User: How does an antibody grip a site where exposed hydrophobic side chains lie among lysines and a loop's polar backbone? The target comes from a T9SS type A sorting domain-containing protein of Formosa undariae.

Target: PVPAKNTLNIKGITKDTTVQIYNITGALVQSTAIRVNAAAIDTSSLNSGIYFIKIENTVKKFVINK

Starting antibody Fv: VH: QVQLVQSGAEVKKPGASVKLSCKASGYSFGINFFHWVRQAPGQSLEWLGWILLQLDYTQYSQKFQDRVTITRDTSARTSYMELSSLRSGDTAVYFCARNEPIPKRYLILYWGKGTLVTVSS VL: DIQMTQSPDSLAVSLGERATINCKSSQSLFDSNFGQNGLAWYQQKPGQPPKVLIYWASNRLSGVPDRFSASGSGTDFTLTISSLQAADVAVYYCHQLITPVSTFGQGTKVEIK

The two are predicted to dock like this:
Amino acid sequence: PVPAKNTLNIKGITKDTTVQIYNITGALVQSTAIRVNAAAIDTSSLNSGIYFIKIENTVKKFVINK
Amino acid sequence: QVQLVQSGAEVKKPGASVKLSCKASGYSFGINFFHWVRQAPGQSLEWLGWILLQLDYTQYSQKFQDRVTITRDTSARTSYMELSSLRSGDTAVYFCARNEPIPKRYLILYWGKGTLVTVSS
Amino acid sequence: DIQMTQSPDSLAVSLGERATINCKSSQSLFDSNFGQNGLAWYQQKPGQPPKVLIYWASNRLSGVPDRFSASGSGTDFTLTISSLQAADVAVYYCHQLITPVSTFGQGTKVEIK
């Protein structure tokens, strides 16, 4: 996937839920409430690096490159 | 609290492979990184690598990357570590450890009891 | 990879006296996401797995006696046992988790003099 900078695009949000972002060591660096049909997550506070996003039971890797 | 249950002791000959398991007995908040670390008798801790249980994503020690394979079974909350081409210097206790939450962050490891692997002819 | 070097390799201290263990990293351990140094201290007694004492360079984990304290930042870190007890005989390791490759110091054996 294309590295993100300040915004991470998302899909498939079917209910209000919480997004959790973890760094490469597994530490929680961001927890954000989002609404159904949300299309993006604000990642402006994250430094460059590899991260993992967890939404409910789904976990995916993404990269911030600034 | 989180308990990590490791498979039993193994005795192997040089040149063989060993596959060890580590199962988490309960749920942990967040994502689950399983680390594998070994300790030869009287020696320091030596990190082998980690796997993120929820993804097929691993990081290996450069020293061991050609001989170590770390895998997972997410539904069983289990990580496996396989070390190939065993030699006498691989005799050690092999620990698994998992990142665990402390207040709101994951910055520490909680350890299993370890599995003794003995490599001798 | 970040190299972690402990000193001394071994330390003999009389009961009730202070034990001081140093850990130096080859690169800064400051993690801007946390505003903290990503260093932990572990205690390992014979025949047991390591057990965490300190996280984020200076924070004592709940249940760890207050005679254990730690300080430091950047590349230089210290673990102090203010009044050594028999139960504190162990090997102590520093450990960094700010990079994908996890690294440990070589360990410091603490003994009663």

Reply: It has to cover nonpolar surface while leaving polar groups a partner or access to water. Every structure and binding effect here is computed rather than measured. Numbering runs sequentially along each chain, and each mutant is made from and compared with the incumbent, the best design so far.

User: Heavy Y57 rests on target F52 and K61, heavy R105 has no steady contact, and light F34 covers target A27 and V29. Does heavy Y57E/R105Y with light F34L improve recognition?

Reply: No, predicted recognition worsens. Heavy E57 forms a salt bridge with target K61 but leaves F52, light L34 keeps only target A27, and heavy Y105 stays unengaged. The charge pair probably cannot repay the lost packing.

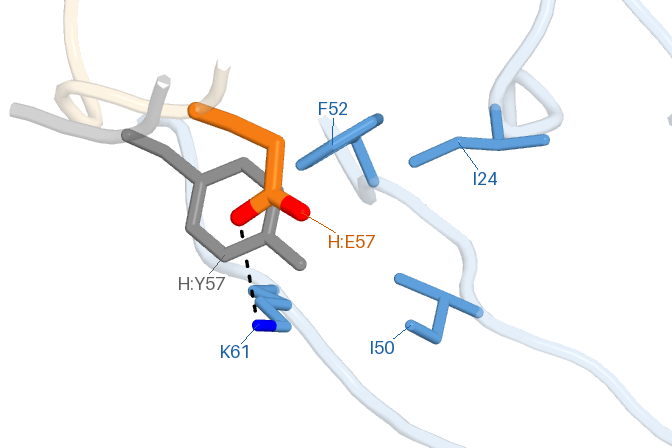
Heavy Y57E beside target F52 and K61, with the old side chain gray, the new one orange and target residues blue. Only one of the repeated predictions is pictured each time, with dashes for its possible hydrogen bonds; the discussion ignores those that don't recur across predictions.

User: Heavy I31 contacts target Y22, F52, K54 and V59, heavy Y106 target G26 and A27, and light L97 target T25. Is heavy I31L/Y106N with light L97P bad news for binding?

Reply: No, the prediction is good news, and this becomes the incumbent. Heavy L31 and N106 make backbone hydrogen bonds with target Y22 and T25, respectively, while heavy F33 and P101 gain packing against target Y22. These gains may outweigh losses such as light P97's fainter contact with target T25, though no substitution can be credited alone.

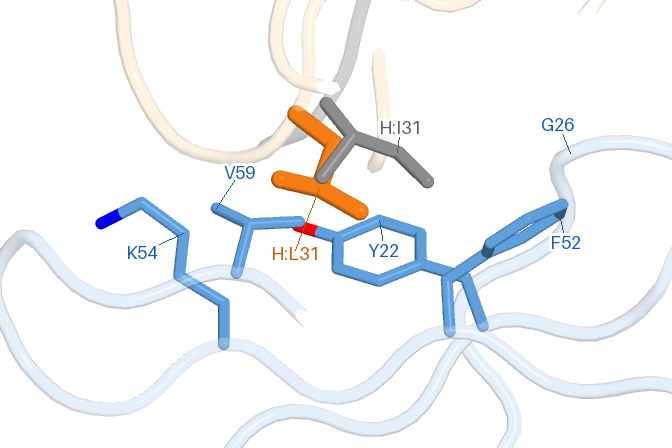
Heavy I31L among target Y22, F52, K54 and V59.

User: Heavy F33 lies against target Y22, G26 and F52, and heavy Y57 against target I24, F52 and K61. Heavy K104 shares a backbone hydrogen bond with target L28. Does heavy F33R/Y57W/K104T do anything to binding?

Reply: Yes, it greatly weakens predicted binding. Heavy R33 bonds to target T25's backbone but abandons Y22 and F52, heavy T104 loses the backbone bond, and heavy W57 keeps tyrosine's partners. Lost aromatic packing is a plausible cause.

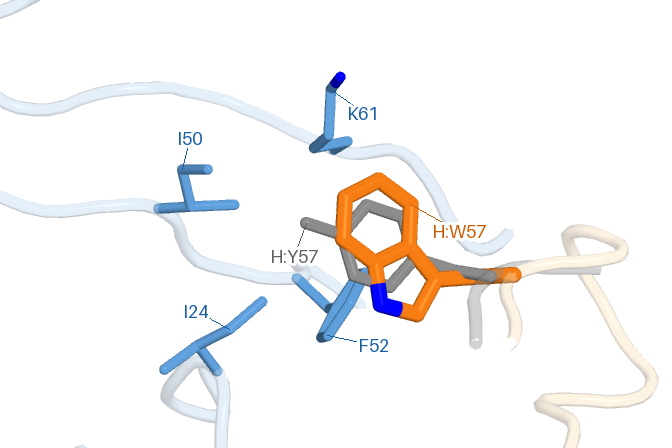
Heavy Y57W beside target I24, F52 and K61.

User: Heavy N106 bonds to target T25 and touches A27. Heavy F33 meets target Y22, G26 and F52, and light F34 target A27 and V29. Does heavy F33S/N106L with light F34Y improve recognition?

Reply: No, predicted recognition is far worse. No reliable pose emerges, so contacts cannot explain it, though serine might leave a hollow where the ring sat.

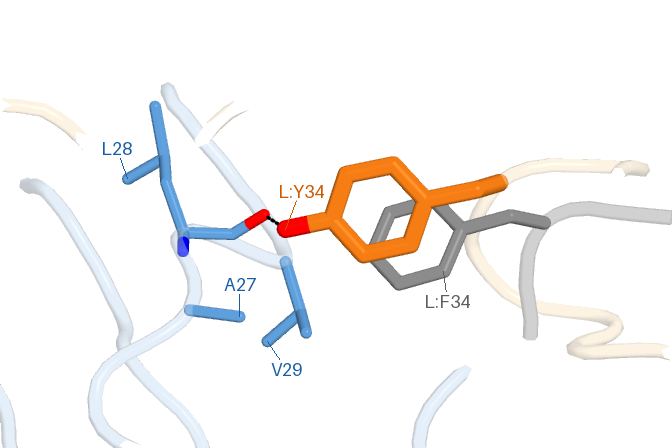
Light F34Y near target A27, L28 and V29.

User: Heavy F33 and L52 both touch target F52, and light I98 grazes target T25. Is heavy F33Y/L52F with light I98F bad news?

Reply: Yes, very bad news in the prediction, with no dependable pose. Larger side chains could crowd target F52, but that is conjecture.

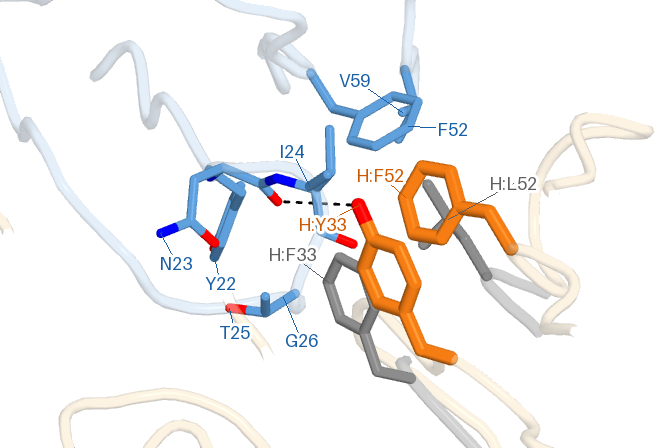
Heavy F33Y/L52F near target Y22, G26 and F52.

User: Heavy Y57 covers target I24, F52 and K61, while light S32 and I98 skim target N47 and T25, respectively. Does heavy Y57F with light S32D/I98Y affect binding at all?

Reply: Yes, computed binding weakens sharply. All three positions keep much the same contacts. Heavy F33 loses target Y22, but other packing appears, so the contacts do not explain so large a drop.

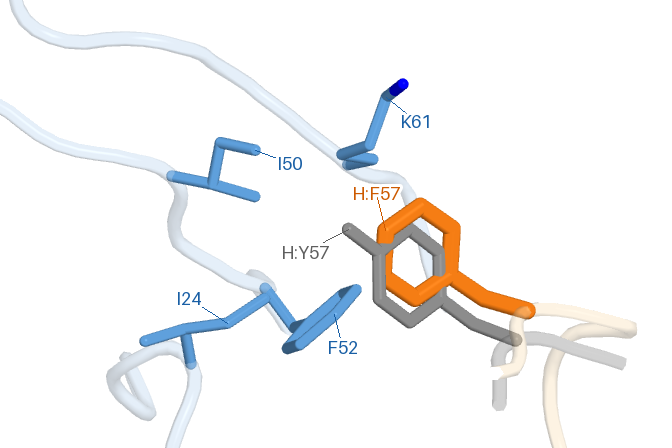
Heavy Y57F beside target I24, F52 and K61.

User: Heavy L31 sits against target Y22, K54 and V59, heavy F33 against target Y22, G26 and F52, and light F34 against target A27 and V29. Does heavy L31A/F33H with light F34R confer better recognition?

Reply: No, predicted recognition falls steeply, and the pose is uncertain. Making these hydrophobic side chains smaller or more polar together probably removes too much packing.

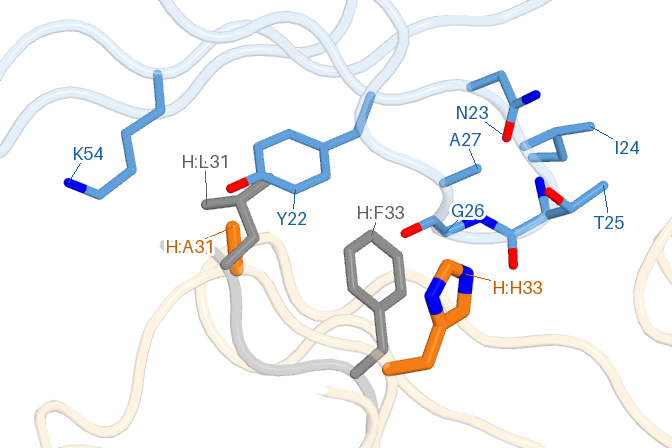
Heavy L31A/F33H laid onto the incumbent's pose, near target Y22, G26 and K54.

User: Heavy F29 brushes target Q20, heavy G30 brushes target Q20, Y22 and K54, and heavy L52 leans on target F52. Is heavy F29Y/G30Q/L52D bad news for binding?

Reply: Yes, binding is expected to be far worse. There is no trustworthy pose to inspect, but burying aspartate against target F52 would plausibly be costly.

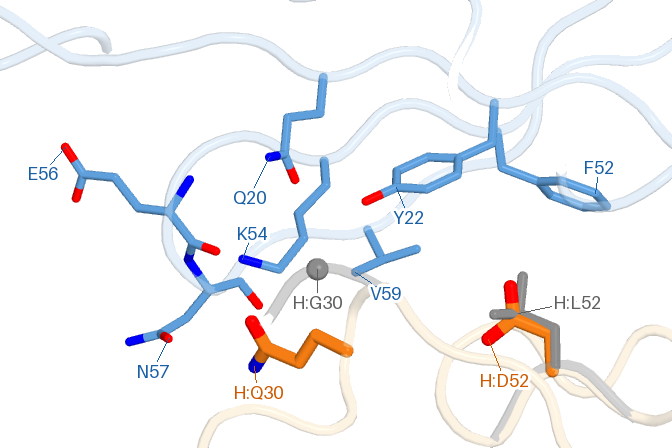
Heavy G30Q/L52D laid onto the incumbent's pose, near target Q20, Y22, F52 and K54.

User: Heavy G30 only skims target Q20, Y22 and K54, whereas heavy Y57 covers target I24, F52 and K61, and light F34 target A27 and V29. Does heavy G30A/Y57D with light F34Q change binding?

Reply: Yes, it weakens predicted binding, and the pose shifts. Heavy D57 forms a salt bridge with target K61 but loses I24, while heavy A30 and light Q34 make only glancing contact. Again, a salt bridge seems a poor trade for the two rings.

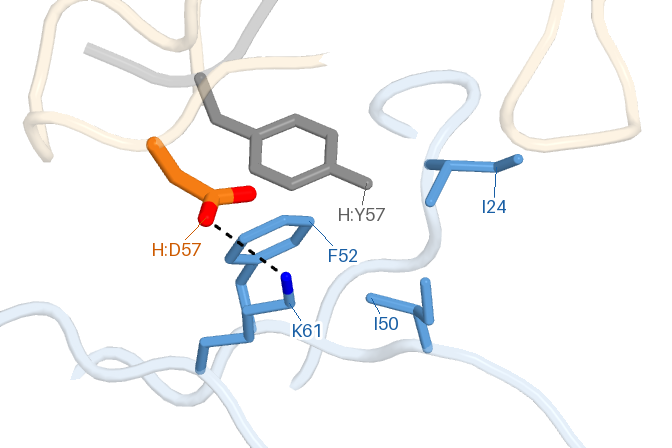
Heavy Y57D beside target I24, F52 and K61.

User: Heavy N106 bonds to the backbone of target T25, a residue that light P97 and T99 scarcely reach. Does heavy N106Y with light P97V/T99D improve recognition?

Reply: No, modelled recognition worsens. Heavy Y106 trades that bond for packing on target G26, keeping A27, and both light positions stay marginal. Heavy L31's bond to target Y22 and heavy F33's packing there also disappear, which may contribute.

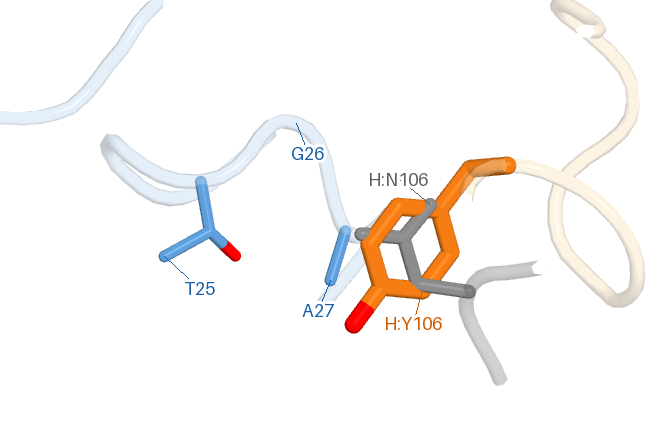
Heavy N106Y beside target T25, G26 and A27.

User: Heavy L31 contacts target Y22, K54 and V59, heavy Q54 target V59, and light P100 target I24. Is heavy L31F/Q54L with light P100Y bad news?

Reply: Yes, predicted binding is much worse, and the antibody cannot be placed with confidence. The new rings may be too bulky for these positions.

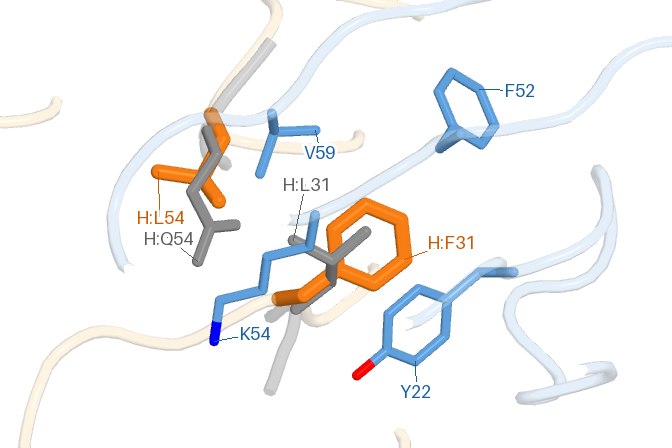
Heavy L31F/Q54L near target Y22, K54 and V59.

User: Heavy N99 hydrogen-bonds to target G26's backbone and light N33 to target N47, while light P100 touches target I24. Does heavy N99V with light N33F/P100A do anything to binding?

Reply: Yes, it greatly strengthens predicted binding, and this becomes the incumbent. Heavy V99 rests on target G26, light F33 covers target V29 and L46, and light A100 keeps target I24. Heavy L107 gains target T25 and A27, while heavy N106 loses its hydrogen bond. Together, the substitutions probably bury enough nonpolar surface to outweigh bonds that water can replace.

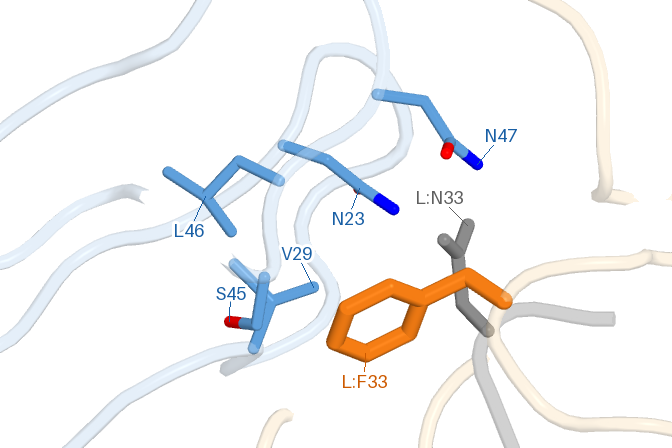
Light N33F beside target V29, L46 and N47.

User: Heavy Q54 touches target V59, heavy P101 grazes target Y22, G26 and L28, and light S102 has no steady partner. Does heavy Q54E/P101V with light S102F improve recognition?

Reply: No, predicted recognition is about the same, so the incumbent stays. Heavy E54 keeps target V59, heavy V101 settles against target Y22, and light F102 skims target T25. Heavy L107 loses target T25, perhaps offsetting any gain.

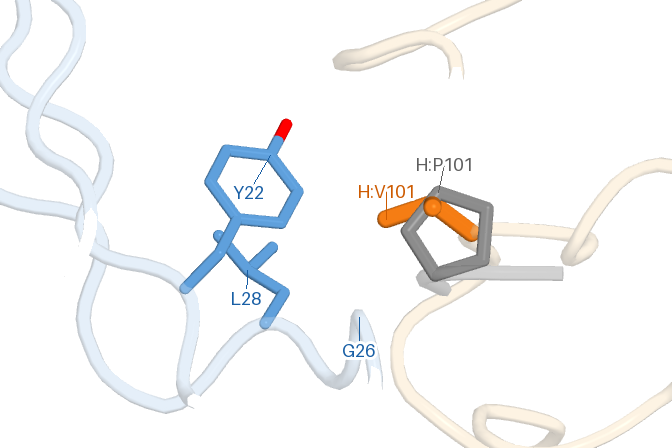
Heavy P101V near target Y22, G26 and L28.

User: Heavy Q54 and P101 start from those same contacts, and heavy Y57 from target I24, F52 and K61. Is heavy Q54E/Y57F/P101T bad news?

Reply: No, the prediction is neither good nor bad, and the incumbent stays. Heavy E54 and F57 preserve the old contacts, and heavy T101 meets target Y22. Heavy Y57's hydroxyl looks dispensable, which tentatively points to light S32D/I98Y in the earlier drop.

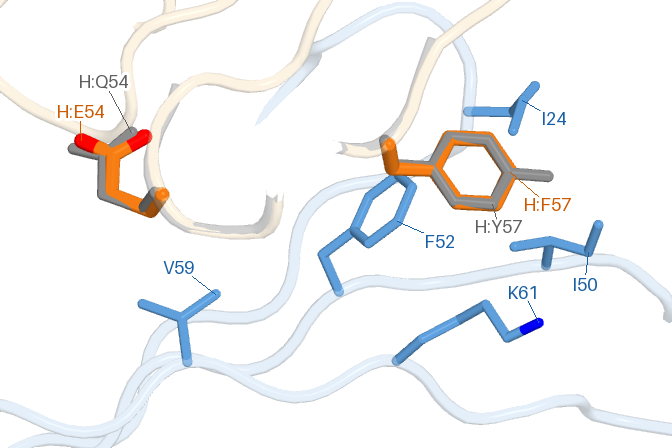
Heavy Q54E/Y57F beside target I24, F52, V59 and K61.

User: Heavy L31 nestles among target Y22, K54 and V59, heavy Q54 touches target V59, and heavy P103 target L28. Does heavy L31Y/Q54R/P103A affect binding?

Reply: Yes, predicted binding weakens greatly, leaving no reliable pose. Crowding at heavy 31 is possible, as is repulsion between arginine and the target's lysines, but neither is isolated.

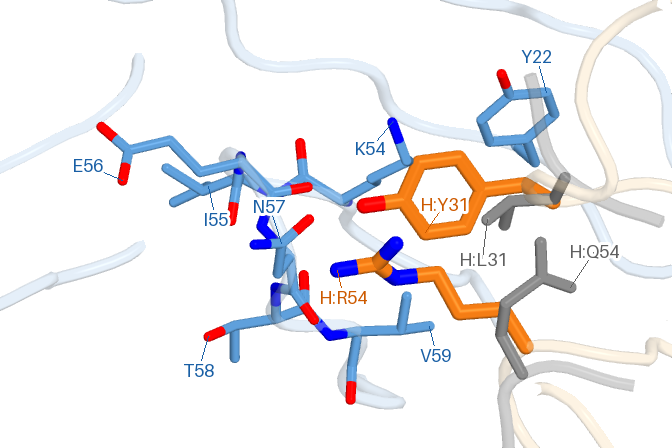
Heavy L31Y/Q54R laid onto the incumbent's pose, near target Y22, K54 and V59.

User: Which design is best overall?

Reply: The one carrying heavy I31L/N99V/Y106N and light N33F/L97P/P100A. It is predicted to bind far better than the start, with a confidently modelled interface.

Final design: VH: QVQLVQSGAEVKKPGASVKLSCKASGYSFGLNFFHWVRQAPGQSLEWLGWILLQLDYTQYSQKFQDRVTITRDTSARTSYMELSSLRSGDTAVYFCARVEPIPKRNLILYWGKGTLVTVSS VL: DIQMTQSPDSLAVSLGERATINCKSSQSLFDSFFGQNGLAWYQQKPGQPPKVLIYWASNRLSGVPDRFSASGSGTDFTLTISSLQAADVAVYYCHQPITAVSTFGQGTKVEIK

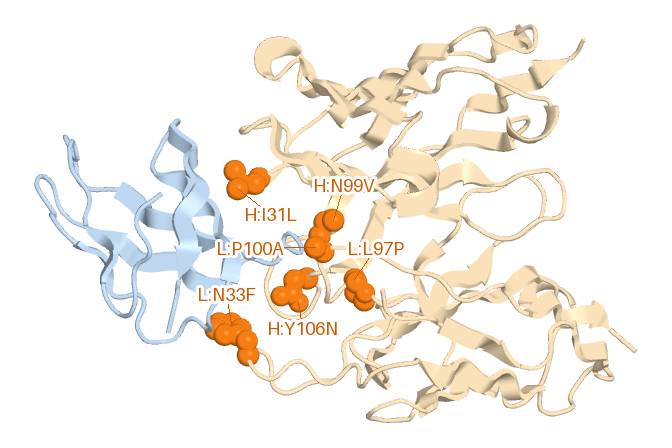
The whole final complex, with the target pale blue, the antibody pale orange and side chains that differ from the start as orange spheres.

User: What does this target want from a binder?

Reply: The predictions favor broad, well-fitted hydrophobic coverage, although grouped substitutions make each preference an inference. Around target Y22, F52 and V59, they favor leucine at heavy 31, phenylalanine at heavy 33 and leucine at heavy 52, supported by the unvaried heavy L55. Tyrosine or phenylalanine suits heavy 57, over target I24, F52 and K61.

Along the target loop from I24 to A27, they favor compact heavy V99, heavy N106 and light A100, flanked by heavy W50 and L107. Phenylalanines at light 33 and 34 extend coverage to target V29 and L46. Heavy 54 tolerates glutamate, and heavy 101 valine or threonine.

The predictions discourage replacing heavy F33 or L52, putting alanine or an aromatic ring at heavy 31, and giving up aromatic packing for a salt bridge to target K61.